# Tuning an antibody Fv against a bacterial HMA domain-containing protein

The target is an HMA domain-containing protein from bacteria.

Target sequence: MKTLDLKIEGMSCGHCVMAVKKELSKLTGVTVESVEVGKARVQIDDAAVSPERLKKAIEEAGYRVVAYS

Starting Fv, with the heavy chain (HC) and light chain (LC) each numbered sequentially: VH: QVQLVQSGAEVKKPGSSVKVSCKASGGTLYNHYVSWVRQAPGQGLEWMGGIILKLGRTNYAQKFQGRVTITADESTSTAYMELSSLRSEDTAVYYCAREGNQAPDEDLSEDDEEEIWGQGTTVTVSS VL: QSALTQPASVSASPGQSITISCTGTSSDVDVLDYVSWYQQHPGKAPKLLIFDVSKRPSGVSHRFSGSKSGNTASLTISGLQAEDEADYYCASMGLNLDDVFGTGTKVTVL

A model of the two together, with the target as the first chain:
Amino acid sequence: MKTLDLKIEGMSCGHCVMAVKKELSKLTGVTVESVEVGKARVQIDDAAVSPERLKKAIEEAGYRVVAYS
Amino acid sequence: QVQLVQSGAEVKKPGSSVKVSCKASGGTLYNHYVSWVRQAPGQGLEWMGGIILKLGRTNYAQKFQGRVTITADESTSTAYMELSSLRSEDTAVYYCAREGNQAPDEDLSEDDEEEIWGQGTTVTVSS
Amino acid sequence: QSALTQPASVSASPGQSITISCTGTSSDVDVLDYVSWYQQHPGKAPKLLIFDVSKRPSGVSHRFSGSKSGNTASLTISGLQAEDEADYYCASMGLNLDDVFGTGTKVTVL
Repeated sequence: MKTLDLKIEGMSCGHCVMAVKKELSKLTGVTVESVEVGKARVQIDDAAVSPERLKKAIEEAGYRVVAYS
Repeated sequence: QVQLVQSGAEVKKPGSSVKVSCKASGGTLYNHYVSWVRQAPGQGLEWMGGIILKLGRTNYAQKFQGRVTITADESTSTAYMELSSLRSEDTAVYYCAREGNQAPDEDLSEDDEEEIWGQGTTVTVSS
Repeated sequence: QSALTQPASVSASPGQSITISCTGTSSDVDVLDYVSWYQQHPGKAPKLLIFDVSKRPSGVSHRFSGSKSGNTASLTISGLQAEDEADYYCASMGLNLDDVFGTGTKVTVL
């Protein structure tokens, strides 16, 4: 499992946080550690999920990943 | 100073619809989530739904799904909530609220960070 | 829609501190990850006091603080003043997209 921090543009409040959390929670191999306005921390199984899958989930919530770390 | 001004009080018959407006003056709703919350006489607060204006994305409380429609007009900085099939238990004060923009990395003014509530609109449903 | 349980009323004398609890059920555990607190004076719209469990908006007195432990969020009002007499609501967001308000607490300053 690898920890990945996402910087997310377009989030403004708690409703945005819950939308992101919901979409990330749908991903197999992803454990959501925290979601706050503008960022998320996840634990990922490198063999099961790619950063591209994370980006697509955030886009489904309506926002955009601008950085990983 | 940003204010949210809501439309005036309404008296409606059961089975009809009401549409409440919520206009931002001195600011914008565009980069904000706007919530609709009601409060029946002597009761607590009840969330109905909201809209992220920038995305056009709406969320509705399950209790109101199918009866509530939330829309917005960006050109007039106005959000709307329409509640259909009114019943006597829909008698309440209806509030709109513009949630603050809490994005930590954006260059935000203090007005953008502030959560602002409308004055409330009394809707009375009676036969 | 699940309710968050608050005490119906709390009272104290000026200068004292009070704590208002906001308790969810086990099905609401994820909902308490993002908790807000509101103050409402009679005849007026609610005012946000605390968001994201413990963060205070600009312009809100430092006498208001929020915390969470397990399935309970708490609002603490220190140095109680006459103008603190009001109704207080917690609010929380659910993964099923329903926001929920607590049952409300009337604070009386003696």

All structures and outcomes here come from computing and comparing predicted interfaces, not from measurement.

## Trial 1: HC Gly100→Ser

HC Gly100→Ser, in CDR-H3, leaves predicted affinity about the same. Serine, like glycine, only grazes target Ser12 and Cys13, so its hydroxyl adds no evident interaction. Neighboring HC Glu99 stops packing against target Cys13. The starting design remains the baseline.

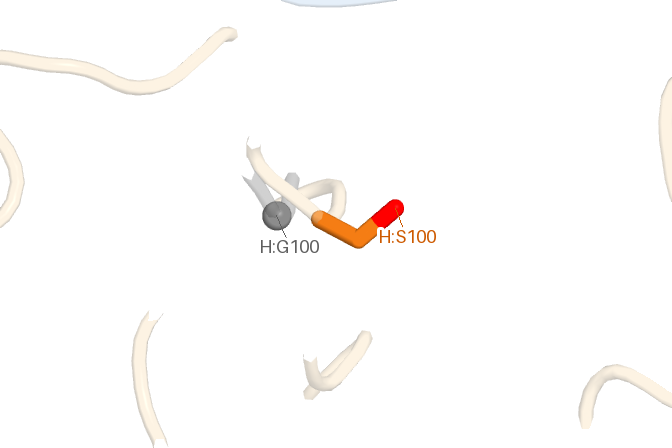
HC Gly100→Ser, with the old residue in gray and the new in orange; target residues, blue in these close-ups, are too distant to appear here. Here and below, any dashes link polar atoms that lie close in one sampled model; the text counts only contacts that most of the models share.

## Trial 2: HC Ile52→Pro, HC Asn101→Glu, LC Tyr34→Phe and LC Asp99→Arg

Combining HC Ile52→Pro (CDR-H2), HC Asn101→Glu (CDR-H3), LC Tyr34→Phe (CDR-L1) and LC Asp99→Arg (CDR-L3) gives a large predicted loss. The variant cannot be placed reliably on the target, leaving only the old contacts to reason from.

In the baseline, HC Ile52 brushes target Tyr63, HC Asn101 rests against target Ser12, and LC Tyr34 covers target Gly14 and Val17. LC Asp99 hydrogen-bonds to target His15, a role that a long, positive arginine may fill poorly. Proline could also distort CDR-H2, but no single cause is isolated. None of these substitutions is kept.

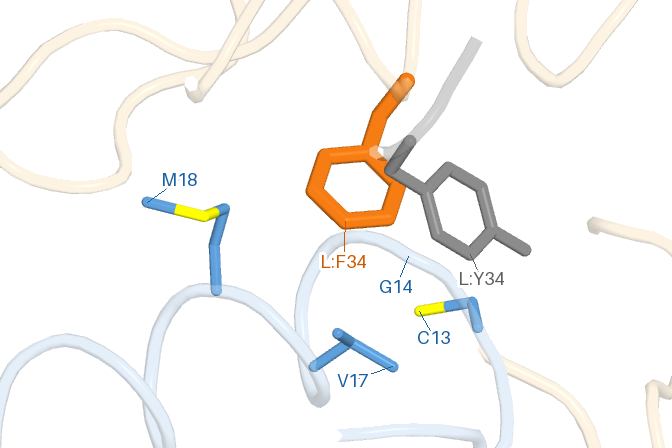
LC Tyr34→Phe with target Cys13, Gly14, Val17 and Met18.

## Trial 3: LC Met93→Ile

With LC Met93→Ile in CDR-L3, the design is predicted to bind better. Both side chains lie against Gly14, His15 and Met18 on a target helix, and nearby LC Tyr34 now reaches target Met18 too. Isoleucine is branched close to the backbone and less flexible than methionine, so it may offer this helix a firmer hydrophobic surface. The variant becomes the baseline.

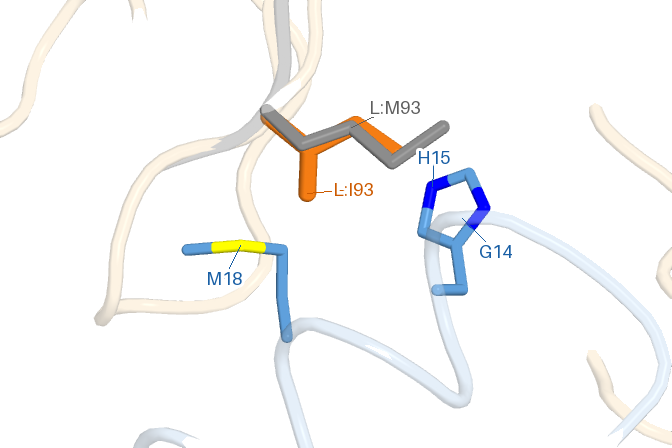
LC Met93→Ile with target Gly14, His15 and Met18.

## Trial 4: HC Gly100→Leu

HC Gly100→Leu in CDR-H3 makes little difference to predicted binding. Despite its bulk, leucine stays in marginal contact with target Ser12 and Cys13, although HC Glu99 gains a hydrogen bond to the backbone of target Gly14. Since serine is neutral too, a side chain here probably has little access to the target. The baseline keeps glycine.

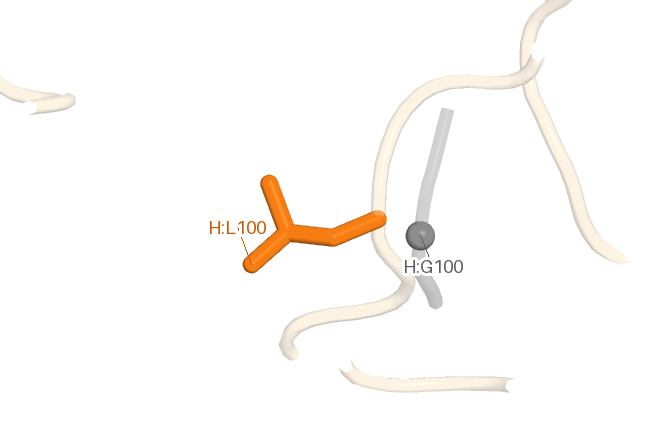
HC Gly100→Leu, with no target residue near enough to show.

## Trial 5: LC Asn96→Asp

LC Asn96→Asp, in CDR-L3, is predicted to be neutral. The substitution adds a negative charge while preserving shape, but neither residue makes lasting contact with the target, so the charge has no obvious partner. The baseline is unchanged.

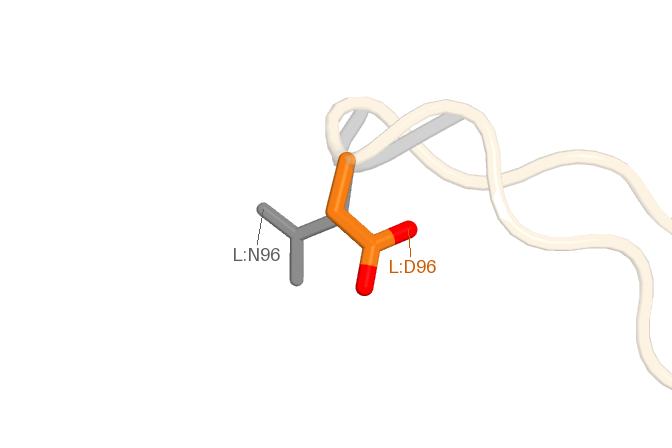
LC Asn96→Asp, with no target residue within drawing range.

## Trial 6: HC Ile52→Met

HC Ile52→Met in CDR-H2 brings a predicted gain. Isoleucine lightly contacts target Cys16 and Tyr63, whereas methionine skims target Ser12, Cys13 and Cys16. Its longer, flexible side chain may fit better beside the cysteines, where the target's loop enters the helix. These contacts are faint, however, and do not fully explain the gain. Methionine joins the baseline.

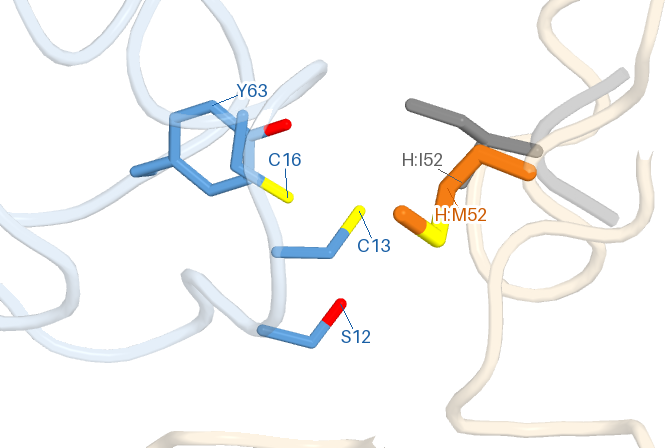
HC Ile52→Met with target Ser12, Cys13, Cys16 and Tyr63.

## Trial 7: HC Tyr33→Thr, LC Asp33→Gly, LC Asp52→Asn and LC Leu95→Gln

With HC Tyr33→Thr (CDR-H1), LC Asp33→Gly (CDR-L1), LC Asp52→Asn (CDR-L2) and LC Leu95→Gln (CDR-L3), predicted affinity decreases sharply.

The packing of HC Tyr33 against target Cys13 and His15 disappears, as does the hydrogen bond from HC Glu99 to that histidine. Removing LC Asp33 costs a salt bridge to target Lys21. LC Leu95 lies across target Met18, Lys21 and Lys22, while the polar glutamine only grazes Met18 and Lys22. LC position 52 stays at the fringe of target Val35 and Glu36.

Thinner contact along the helix plausibly explains the loss, though each substitution's share is unknown. The baseline stands.

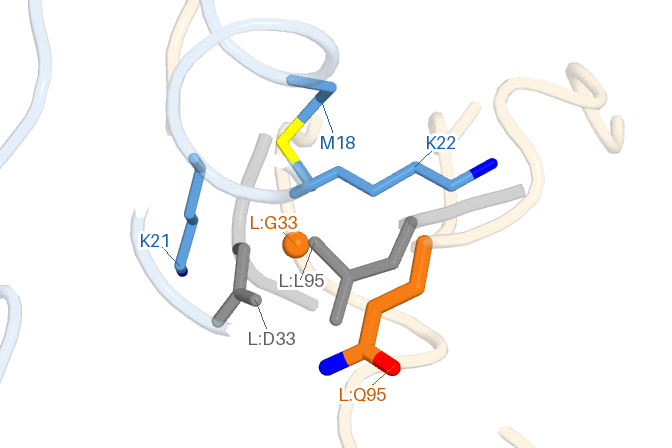
LC Leu95→Gln and LC Asp33→Gly with target Met18, Lys21 and Lys22.

## Trial 8: HC Ala103→Leu, LC Asp33→Ser, LC Ile93→Arg and LC Leu97→Lys

A variant carrying HC Ala103→Leu (CDR-H3), LC Asp33→Ser (CDR-L1), and LC Ile93→Arg and LC Leu97→Lys (both CDR-L3) is predicted to bind far worse. Its modelled position is too uncertain to assign new contacts.

In the baseline, LC Ile93 and LC Leu97 together cover target Gly14, His15, Met18 and Ala19. Putting positive charges against this largely nonpolar patch, near target Lys21 and Lys22, is probably costly. The set also removes the acidic partner of target Lys21 and adds bulk near target Met11, Ser12 and Val37, so the cause remains open. It is discarded.

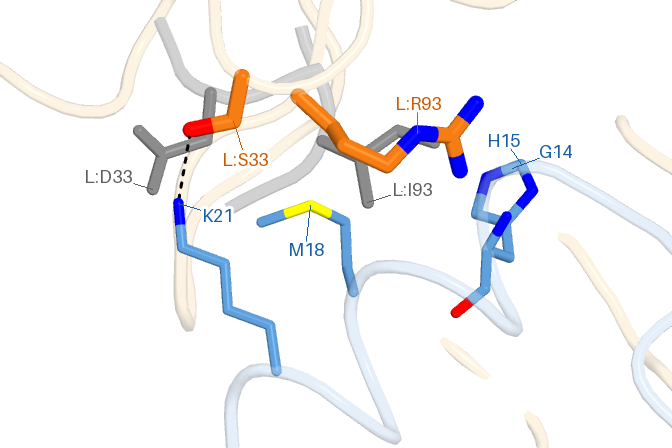
LC Ile93→Arg and LC Asp33→Ser with target Gly14, His15, Met18 and Lys21.

## Trial 9: LC Val31→Leu

After LC Val31→Leu in CDR-L1, predicted affinity holds steady. Neither residue engages the target consistently, so the slightly longer hydrophobic side chain appears to find nothing more to bury. Valine stays in the baseline.

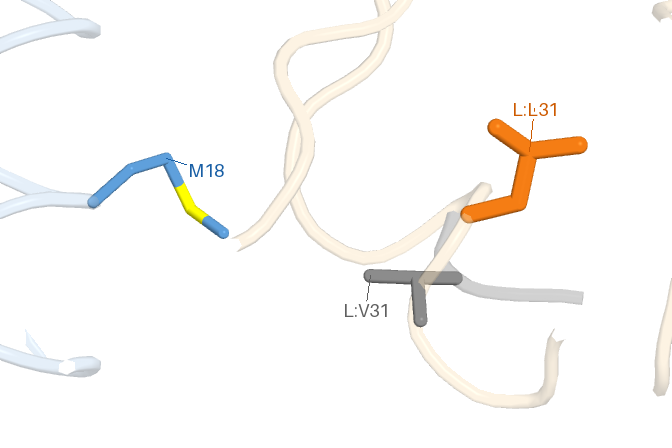
LC Val31→Leu with target Met18.

## Trial 10: LC Asp33→Gly

On its own, LC Asp33→Gly in CDR-L1 is predicted to bind about as well as the baseline. Aspartate sits against target Met18 and Lys21 and forms a salt bridge with the lysine, while glycine retains only a glancing contact with Met18.

Surface salt bridges often contribute little because water solvates the separated charges well, which may apply here. The result also suggests that this substitution alone does not account for the predicted loss in trial 7. The baseline retains aspartate.

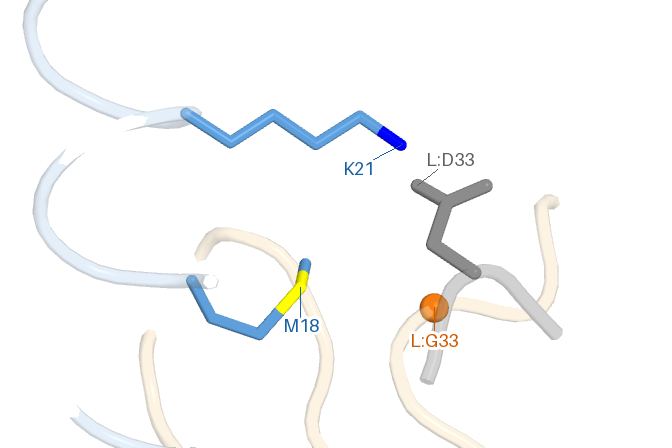
LC Asp33→Gly with target Met18 and Lys21.

## Trial 11: LC Lys55→His

LC Lys55→His in CDR-L2 produces no clear change in predicted affinity. Lysine forms a salt bridge with Glu36 on a target strand, and the shorter, mostly uncharged histidine has no persistent target contact. This ion pair also seems to be worth little by itself. The substitution is not carried forward.

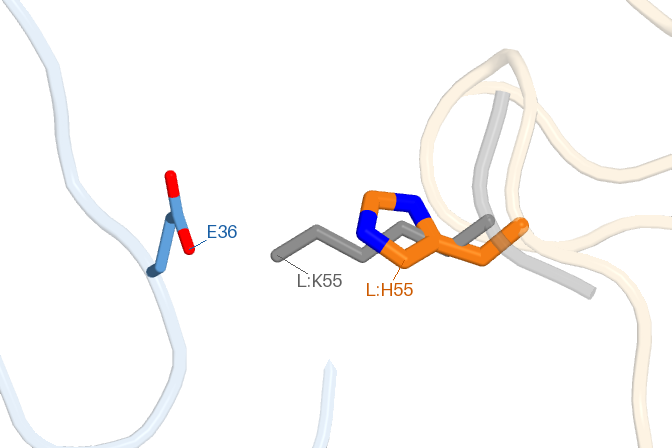
LC Lys55→His with target Glu36.

## Trial 12: HC Tyr33→Ala

HC Tyr33→Ala, in CDR-H1, is a predicted loss. Tyrosine presses against target Cys13 and His15, whereas alanine hardly reaches the cysteine and loses the histidine. The broad aromatic ring likely supplies packing that a methyl group cannot. Its removal may therefore have contributed in trial 7 as well. Tyrosine remains in the baseline.

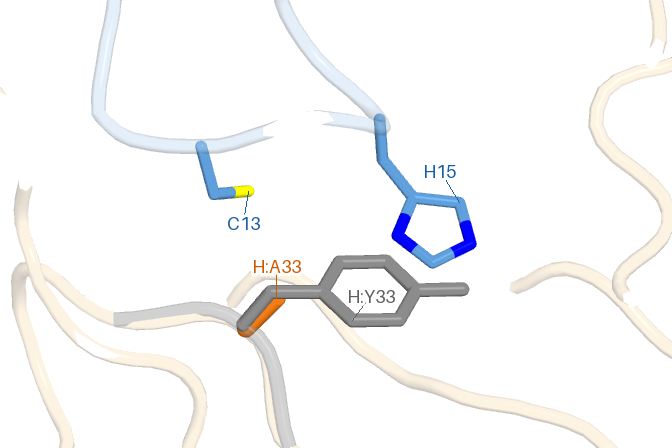
HC Tyr33→Ala with target Cys13 and His15.

## Trial 13: HC Lys54→Ser, HC Leu55→Lys, HC Gln102→Tyr and HC Glu113→Arg

With HC Lys54→Ser and HC Leu55→Lys in CDR-H2, plus HC Gln102→Tyr and HC Glu113→Arg in CDR-H3, predicted affinity increases.

HC Lys55 preserves leucine's packing against target Tyr63 and adds a hydrogen bond to the backbone of target Gly62. Lysine suits that double role, having a hydrocarbon stem and a hydrogen-bonding tip. HC Tyr102 keeps the backbone-to-backbone hydrogen bond with target Ser12. HC Ser54 gives up a faint contact with target Gly10, and HC position 113 has no stable target contact before or after.

Elsewhere, HC Met52 settles against target Cys16 and HC Glu99 bonds to the backbone of target Gly14, while HC Pro104 loses its packing with target Val37 and Gly38. The new interactions may outweigh those lost, but no substitution can be credited individually. All four enter the baseline.

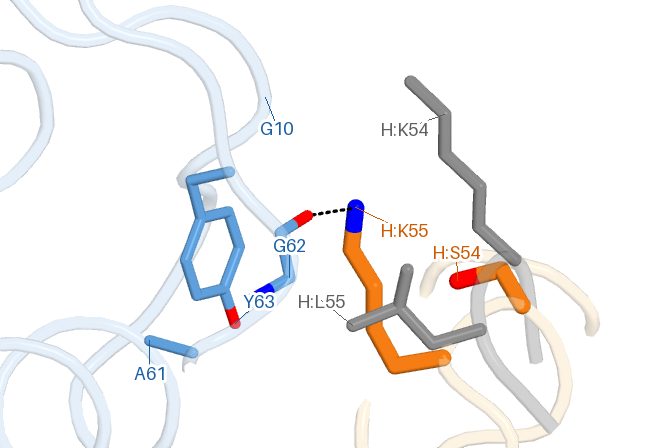
HC Leu55→Lys and HC Lys54→Ser with target Gly10, Ala61, Gly62 and Tyr63.

## Trial 14: HC Gly100→Thr, LC Tyr34→Leu, LC Gly94→Gln and LC Leu97→Ile

The combination of HC Gly100→Thr (CDR-H3), LC Tyr34→Leu (CDR-L1), and LC Gly94→Gln and LC Leu97→Ile (both CDR-L3) is predicted to bind worse.

LC Leu34 still covers target Gly14, Val17 and Met18, and LC Ile97 adds target His15 to the existing contacts with Met18 and Ala19. HC Thr100 and LC Gln94 remain as peripheral as the glycines they replace. HC Glu99 loses its contacts with target Cys13 and Gly14, but HC Tyr102 picks up both, along with target Val37. LC Asp33 no longer packs against target Met18.

These exchanges do not clearly explain the outcome. Losing an aromatic ring or glycine's backbone freedom could matter. The baseline stays as it is.

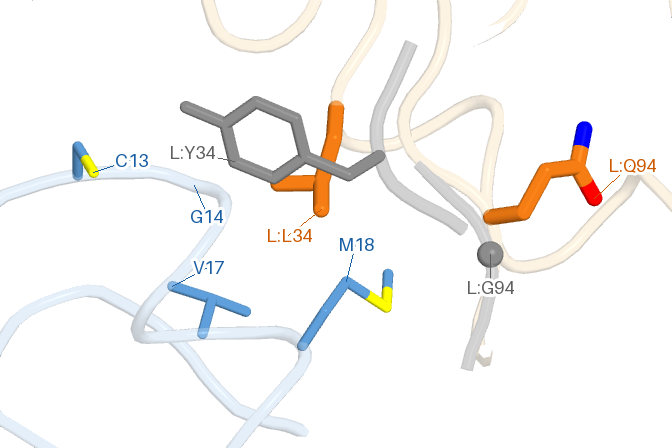
LC Tyr34→Leu and LC Gly94→Gln with target Cys13, Gly14, Val17 and Met18.

## Trial 15: LC Ile93→Met

LC Ile93→Met restores the original CDR-L3 residue, and predicted affinity decreases. Methionine meets the same target residues, Gly14, His15 and Met18, while LC Leu95 loses its packing with target Lys22. Isoleucine is now favored in two different backgrounds, suggesting that shape or rigidity matters even when the direct partners are identical. The baseline keeps isoleucine.

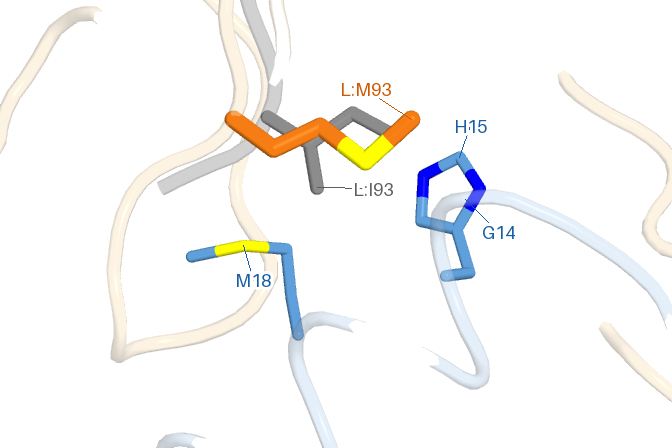
LC Ile93→Met with target Gly14, His15 and Met18.

## Trial 16: HC Ala103→Ser

HC Ala103→Ser in CDR-H3 leaves predicted binding essentially unchanged. Both small residues just skim target Met11, Ser12 and Val37, and the hydroxyl finds no hydrogen-bond partner on the target. LC Asp33 gains packing against target Lys21 without apparent benefit. Alanine is retained.

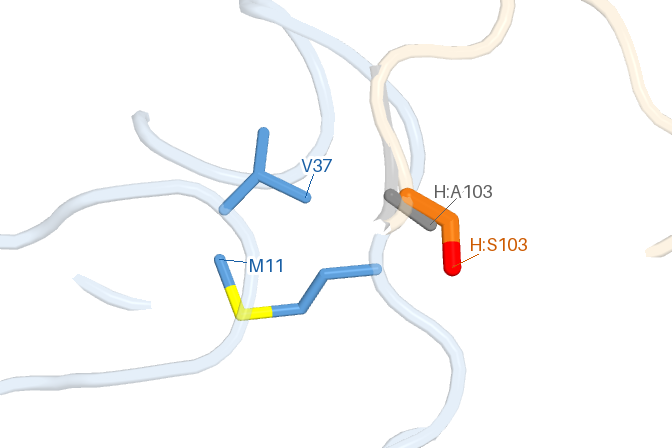
HC Ala103→Ser with target Met11 and Val37.

## The final design

The best design is the baseline established in trial 13. It carries LC Met93→Ile together with HC Ile52→Met, Lys54→Ser, Leu55→Lys, Gln102→Tyr and Glu113→Arg. It is predicted to bind far better than the starting Fv, with moderate confidence in the modelled interface.

Final sequence: VH: QVQLVQSGAEVKKPGSSVKVSCKASGGTLYNHYVSWVRQAPGQGLEWMGGIMLSKGRTNYAQKFQGRVTITADESTSTAYMELSSLRSEDTAVYYCAREGNYAPDEDLSEDDREEIWGQGTTVTVSS VL: QSALTQPASVSASPGQSITISCTGTSSDVDVLDYVSWYQQHPGKAPKLLIFDVSKRPSGVSHRFSGSKSGNTASLTISGLQAEDEADYYCASIGLNLDDVFGTGTKVTVL

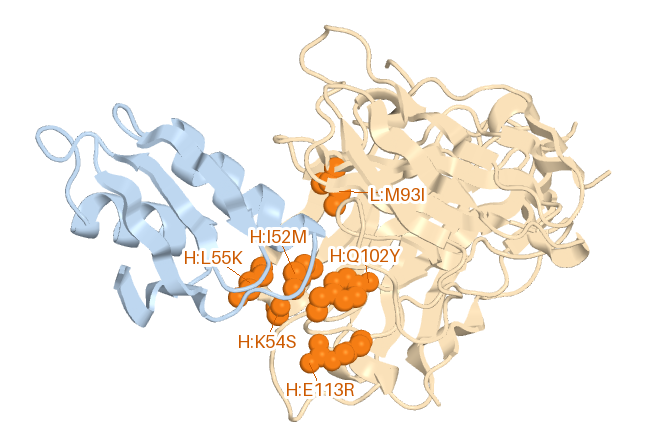
The whole final complex, with the target in pale blue, the binder in pale orange and side chains that differ from the start as orange spheres.

## What this target wants from a binder

The predictions favor a well-fitted hydrophobic surface along the target helix from Gly14 to Lys22. Isoleucine over methionine at LC 93 is the best-supported preference. LC Tyr34, Leu95 and Leu97 complete the cover around target Met18, although they are changed only in combinations.

Around target Cys13, His15 and Cys16, the predictions favor an aromatic ring at HC 33 and a flexible methionine at HC 52. The acidic HC Glu99 and LC Asp99 supply modelled hydrogen bonds to target His15, and the backbone of HC 102 pairs with that of target Ser12. At target Ala61 to Tyr63, the long donors HC Lys55 and HC Arg57 reach the backbone, though neither is tested alone.

The predictions argue against trimming HC Tyr33 and, less directly, against placing polar or positive side chains on the hydrophobic face of CDR-L3. They show little return from the substitutions tried at marginal positions, and the salt bridge to either target Lys21 or Glu36 can be lost singly at little predicted cost.